Q: The target is an OmpR-like protein from Pseudonocardiaceae. Its site mixes a strand edge, greasy helix surfaces and charged loops, so a binder must satisfy backbone hydrogen bonds and cover nonpolar groups without stranding charges. How does a 65-residue minibinder approach that?

Target: MNSGAEALNRHQHAHLVLLDLNLSDLDGIEVCREIRASSDTPIIAITDRDTGVDGVLVLQAGADDCVVRPYAFRELTARIEAVVRRSRLGGETARAISRGPLYVDANTREVRLHDQQISLTRKEFDFLHLLASQPETVFSRRQIIAKVWDDVVPTSSRTIDTHVSNLRSKLGASRWIVTVRGVGFRLGGV

Starting binder: SHHRPPGYDPFGLELRFDGRTGKFYVILFMFNPATKAVLEDEYVADTLEEAWRIIRRLVRRFFHR

Here is the predicted structure of the unmutated complex.
Amino acid sequence: MNSGAEALNRHQHAHLVLLDLNLSDLDGIEVCREIRASSDTPIIAITDRDTGVDGVLVLQAGADDCVVRPYAFRELTARIEAVVRRSRLGGETARAISRGPLYVDANTREVRLHDQQISLTRKEFDFLHLLASQPETVFSRRQIIAKVWDDVVPTSSRTIDTHVSNLRSKLGASRWIVTVRGVGFRLGGV
Amino acid sequence: SHHRPPGYDPFGLELRFDGRTGKFYVILFMFNPATKAVLEDEYVADTLEEAWRIIRRLVRRFFHR
């Protein structure tokens, strides 16, 4: 029984595990195997050049990356940052969203539908991105104004309706933006 | 500075985000070879930047030699 693996497995929702394989009496290879058997959590392992576990064995056991001592502090932190960046941590901002054939990337401001790029204005993009980020949420007109048009600037109901019409036209189907009568709008689709 | 109970060696570190609380959790794992016990030390952060500072501090203190 490996109590280190049991402790880490209780935290199956982790977005990163850093594991030092050079501990006395703790089988770090088996810890990696046990974590991987129960999750796809990113694992960065640390080992020693002369006395540590072979990096190939660590990767075969399921680690995503292996850092060998001696290393520069910034080398390890850069690897941790890269892993965290790929795990979509960072609060409410999504890097890229896929909803069936619809792809929305907030970093590049790119939209594709069926692998065809769609050209949107800044506000059209922000509106679509809001809906796609929480597809089960029906956003009220007030919420849309606050999140897309900034609370400080008054925006009419007609402006929102025009953007909905433009989005439906540019996406090629009205079903992508669903009007929930008396409530607001949500993402639709296939 | 962080407390290290006698006989316990750090061996791992986790980062979690809990969408319900909106908070980040950094957990330091320590192992006692004599008793085979595991101890967890939890740190809470309101932002990813704060969680980063905790991670960097723990890595420098316990995993960089």

A: Its first strand pairs with the target's strand around Leu18, and its helix lies against the target's Phe73 to Val84. All structures and outcomes here come from computation, not from measured affinities. Each step alters the baseline, the best binder so far.

Q: What does p.Asp9Leu/p.Phe29Thr do?

A: Binder Asp9 grazes target Leu23, while Phe29, on the second strand, covers target Ala7, Leu8 and His11. The pair ranks worse. Leu9 rests against Leu23, but Thr29 only brushes Leu8. Lost aromatic cover is a plausible cause, though neither substitution is isolated.

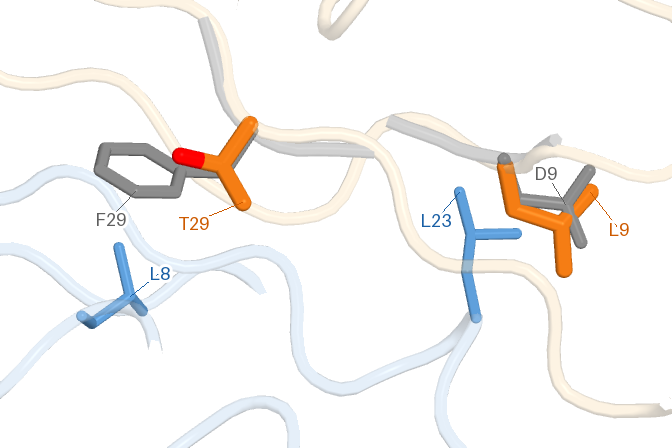
The p.Asp9Leu/p.Phe29Thr substitutions by target Leu8 and Leu23, with old side chains gray, new ones orange and target residues blue. Each close-up shows one of several predicted models, with close polar atoms joined by dashes; the discussion ignores those that don't recur across predictions.

Q: And p.Phe63Tyr?

A: At the end of the binder's helix, Phe63 contacts target Leu18 and Asp20, with backbone hydrogen bonds to Arg69 and Tyr71. Predicted binding is greatly reduced. The complex cannot be placed reliably, so any penalty for burying the added hydroxyl is conjecture.

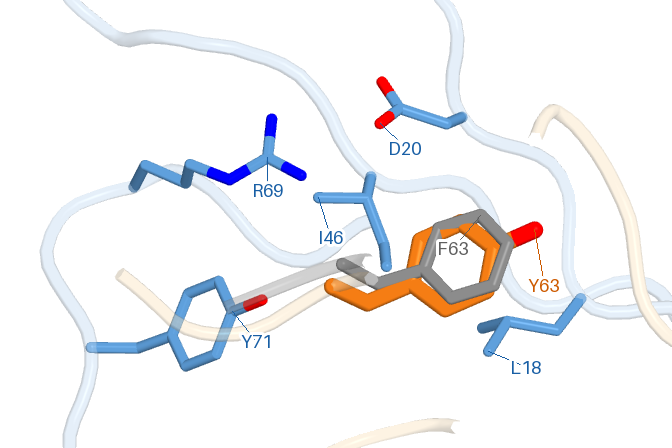
The p.Phe63Tyr site with target Leu18, Asp20, Ile46, Arg69 and Tyr71.

Q: What about the same exchange elsewhere, p.Phe31Tyr?

A: Phe31, on the binder's second strand, leans on target Leu26. Predicted binding is essentially unchanged. Tyr31 keeps that contact and reaches Asp25, suggesting room for a polar tip. The baseline keeps Phe31.

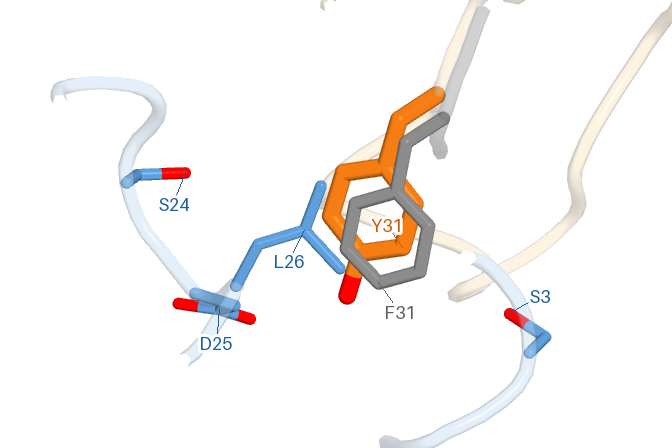
The p.Phe31Tyr substitution near target Asp25 and Leu26.

Q: And p.Phe31Met?

A: This replaces the ring on target Leu26 with a flexible chain. It ranks about level and is not kept. Met31 also touches Leu26, so aromaticity seems optional here.

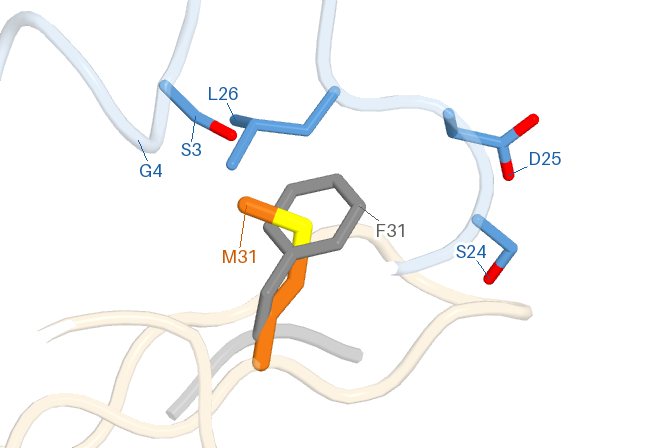
The p.Phe31Met substitution near target Ser24, Asp25 and Leu26.

Q: How does p.Phe63Thr fare?

A: It removes the ring lying against target Leu18 and Asp20. Computed binding goes down. Thr63 touches Tyr71 but lacks the backbone hydrogen bonds. The binder's Phe62 now meets target Leu18, Asp20 and Ile46, apparently an incomplete replacement.

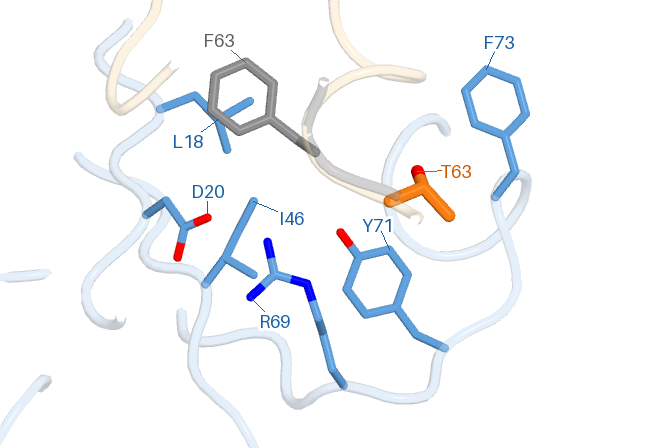
The p.Phe63Thr substitution among target Leu18, Asp20, Ile46 and Tyr71.

Q: What happens with p.Leu13Ala?

A: Leu13, on the binder's first strand, meets target Leu18 through both a backbone hydrogen bond and its side chain. The variant ranks worse. Ala13 keeps only the hydrogen bond, so the leucine's nonpolar bulk probably matters.

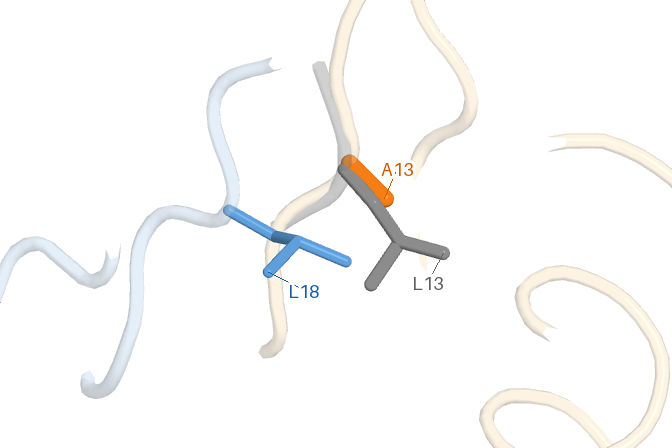
The p.Leu13Ala substitution beside target Leu18.

Q: And p.Leu13Ser?

A: The same leucine facing target Leu18 becomes small and polar. Predicted binding is reduced. Ser13 retains the backbone bond and still touches Leu18, but, like alanine, presumably buries too little greasy surface.

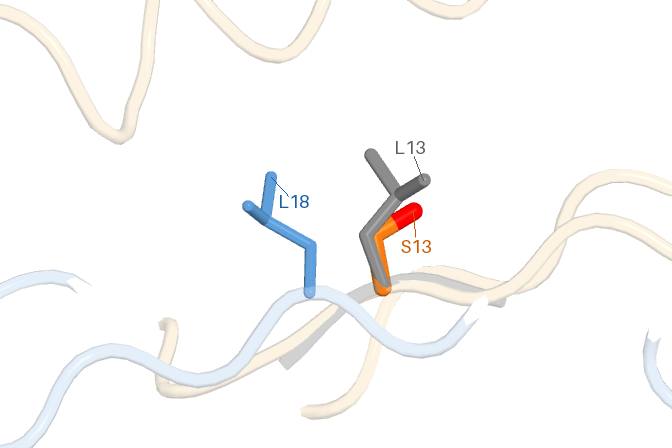
The p.Leu13Ser substitution beside target Leu18.

Q: What does p.Val59Met change?

A: Val59, in the binder's helix, sits against target Phe73 and Leu76. Computed binding goes down. Met59 trades Phe73 for Leu18, while binder Phe63 loses target Leu18 and binder Ile55 loses target Ile80. The longer chain may crowd its neighbours.

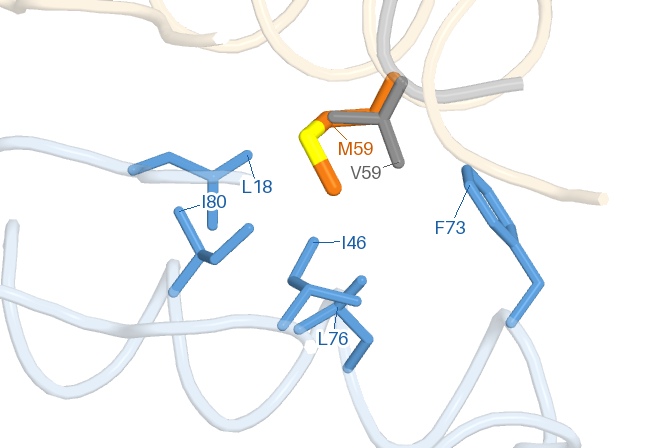
The p.Val59Met substitution among target Leu18, Phe73, Leu76 and Ile80.

Q: What about p.Pro33His/p.Trp52Phe?

A: The binder's loop residue Pro33 touches target Asp25, and its helical Trp52 lies on target Ile80 and Glu81. The pair ranks far better and becomes the baseline. His33 hydrogen-bonds to Asp25 and reaches Leu23, while Phe52 lies on Glu81 and Val84. A new hydrogen bond or a better-seated ring could each help, but this step cannot separate them.

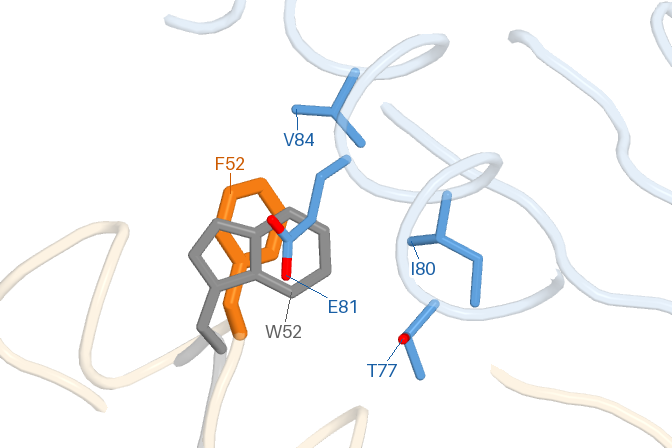
The p.Trp52Phe substitution by target Ile80, Glu81 and Val84.

Q: From there, p.His33Glu?

A: His33 has its hydrogen bond to target Asp25 and its contact with Leu23. Predicted binding is about unchanged, and histidine stays. Glu33 hydrogen-bonds to the target's Ser24 side chain and the Ser24 and Asp25 backbone, perhaps offsetting repulsion from Asp25.

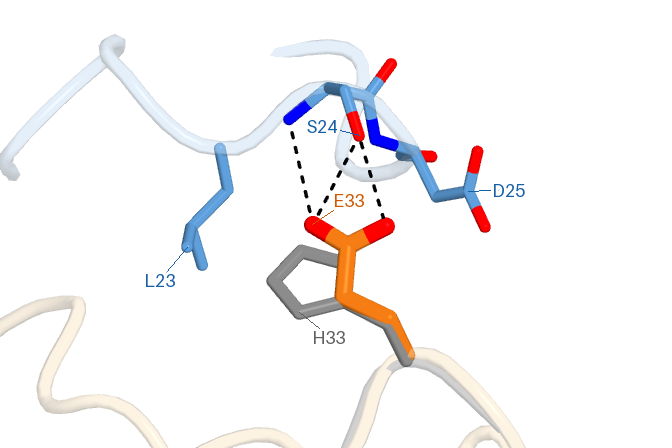
The p.His33Glu substitution near target Leu23, Ser24 and Asp25.

Q: How about p.Leu48Phe/p.Arg56Tyr?

A: Both are in the binder's helix. Leu48 touches target Leu89, and Arg56 lies along target Phe73 and Thr77 with a salt bridge to Glu81. Together they rank worse. Phe48 meets Val84 and Arg88 instead, Tyr56 hydrogen-bonds to Glu81, and binder Ile55 loses target Ile80. The added rings may disturb the helix's seating.

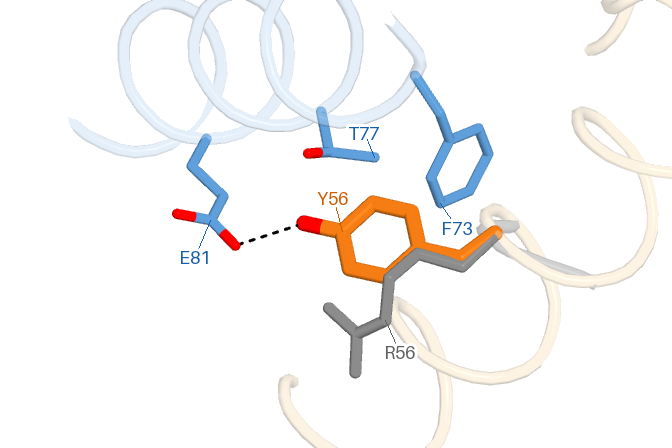
The p.Arg56Tyr substitution by target Phe73, Thr77 and Glu81.

Q: And p.Arg56Tyr/p.Phe63Glu?

A: This replaces the arginine paired with target Glu81 and the ring on target Leu18 and Asp20. Predicted binding is reduced. Tyr56 again hydrogen-bonds to Glu81, while Glu63 forms a salt bridge with Arg69 and a hydrogen bond to Tyr71. These polar links may not repay the lost ring, though Tyr56 could share the blame.

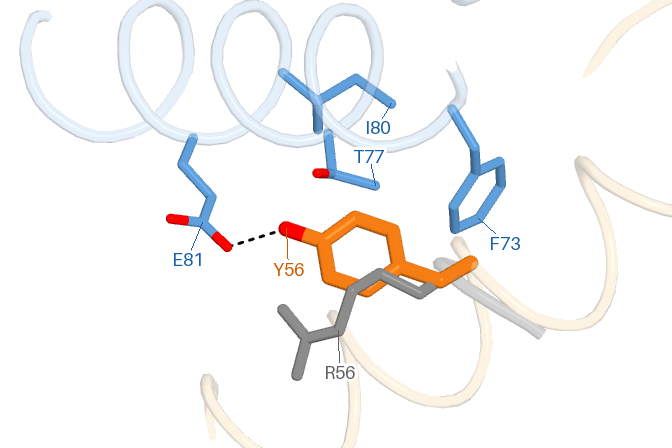
The p.Arg56Tyr substitution by target Phe73, Thr77, Ile80 and Glu81.

Q: What comes of p.Leu15Met/p.Arg56Glu?

A: Binder Leu15 pairs by backbone with target His15 and Leu16 and touches Val84, while Arg56 bridges to target Glu81. Computed binding holds about steady, so the baseline stands. Met15 keeps those contacts and adds one against His15. Glu56 still lies along Phe73 and Thr77, despite the like charge of Glu81. The salt bridge looks dispensable, unless Met15 compensates.

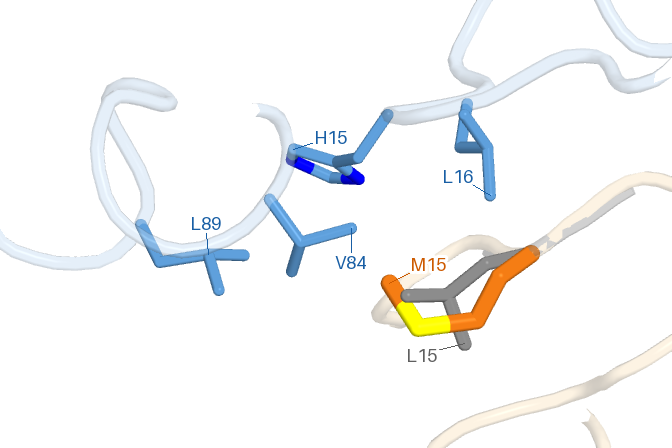
The p.Leu15Met substitution by target His15, Leu16 and Val84.

Q: What about p.Glu14Val?

A: Glu14, on the binder's first strand, touches target Leu8, His11, Ala14 and Val17. Computed binding goes up, and Val14 joins the baseline. It touches only His11, so contacts do not explain the gain. Valine favors strands, and it may also spare the cost of burying a charge in a largely nonpolar patch.

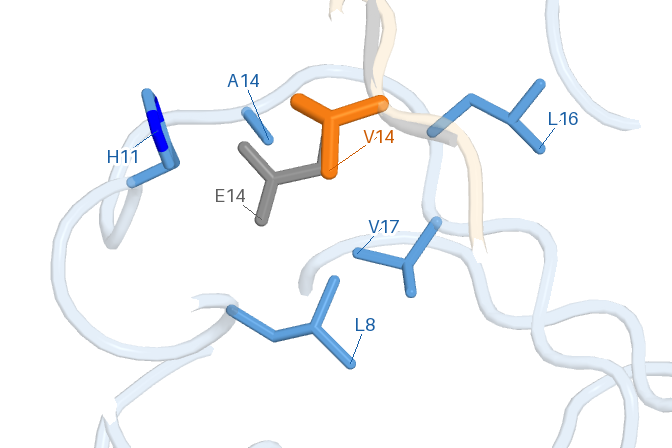
The p.Glu14Val substitution among target Leu8, His11, Ala14 and Val17.

Q: And p.Phe17Tyr?

A: Further along that strand, binder Phe17 now contacts target Asn107. The variant ranks about the same and is not adopted. Tyr17 merely skims target His15, suggesting a peripheral position.

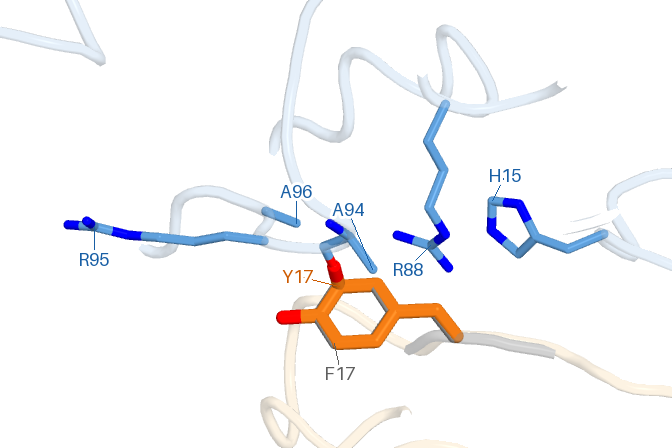
The p.Phe17Tyr substitution with target His15, Arg88 and Arg95.

Q: What does p.Asp9Ala/p.Phe63Tyr do?

A: Binder Asp9 grazes target Leu23, and Phe63 now contacts target Leu18, Asp20 and Ile46. Predicted binding is reduced. Ala9 stays marginal, while Tyr63 keeps the backbone bonds but loses Leu18. Given its earlier result alone, tyrosine is the likelier cause.

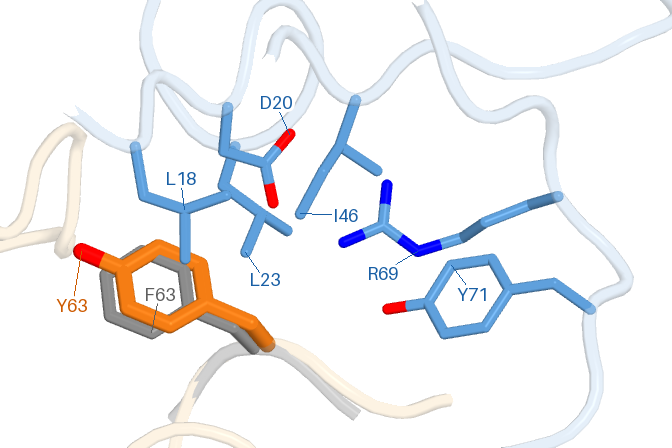
The p.Phe63Tyr substitution among target Leu18, Asp20, Ile46 and Tyr71.

Q: How does p.Thr21Asp/p.His33Pro fare?

A: In the binder's loops, Thr21 has no lasting target contact and His33 hydrogen-bonds to target Asp25. Predicted binding is practically unchanged, and neither is kept. Asp21 also stays clear, and Pro33 touches Asp25 without the bond. This hints that Phe52 supplied most of the earlier joint gain.

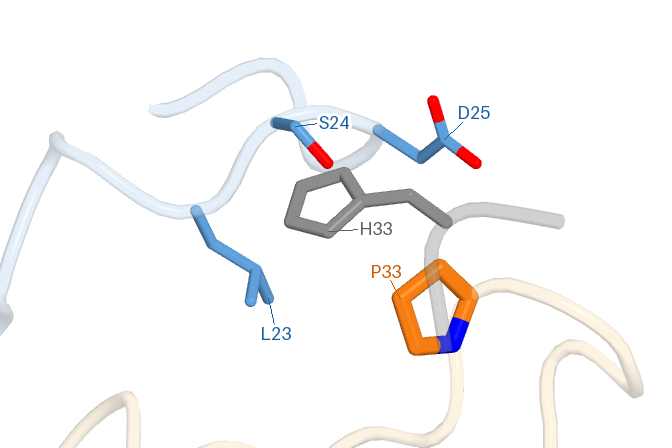
The p.His33Pro substitution near target Leu23, Ser24 and Asp25.

Q: And p.Phe52Ile/p.Phe63Tyr?

A: Binder Phe52 covers target Glu81, Val84 and Arg85, and Phe63 meets target Leu18, Asp20 and Ile46. The pair ranks far worse. Ile52 touches only Glu81, and Tyr63 loses Ile46. Both may contribute, although tyrosine alone was already very costly in the starting binder.

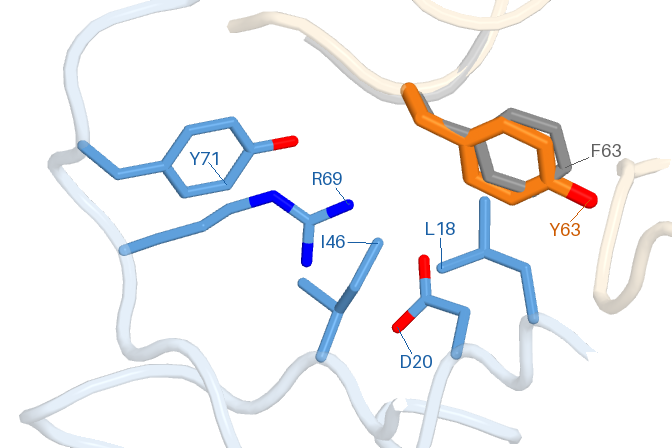
The p.Phe63Tyr substitution among target Leu18, Asp20, Ile46 and Arg69.

Q: Which design comes out best overall?

A: The one carrying p.Glu14Val/p.Pro33His/p.Trp52Phe. It ranks far better than the start, with a confidently predicted interface.

Final binder: SHHRPPGYDPFGLVLRFDGRTGKFYVILFMFNHATKAVLEDEYVADTLEEAFRIIRRLVRRFFHR

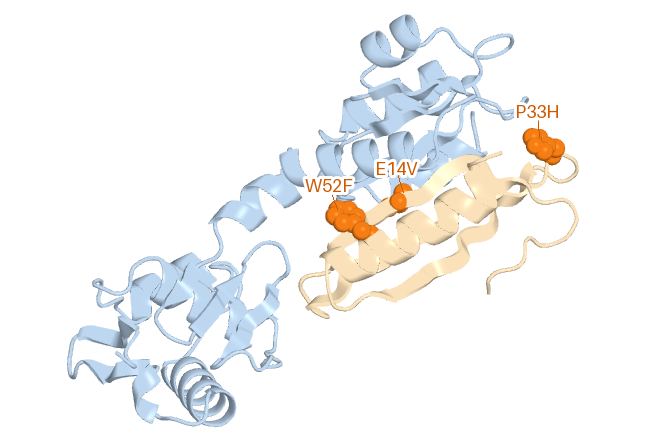
The whole final complex, with the target pale blue, the binder pale orange and side chains differing from the start as orange spheres.

Q: What does this target want from a binder?

A: The predictions favor a strand that pairs with the target's backbone through binder Phe11, Leu13 and Leu15, supported by nonpolar side chains. Position 13 needs leucine-like bulk against target Leu18, and position 14 does better with valine than glutamate. Along the binder's helix, they favor compact Val59 by target Phe73 and an unmodified Phe63 ring by target Leu18 and Ile46. Phe52 over target Val84 and Phe29 over target Leu8 also look valuable, though that evidence comes from paired substitutions.

Binder positions 17, 31 and 33 tolerate the alternatives tried, and extra polar contacts bring no clear predicted gain. Avoid small residues at 13, methionine at 59, and polar replacements at 63, even one as similar as tyrosine.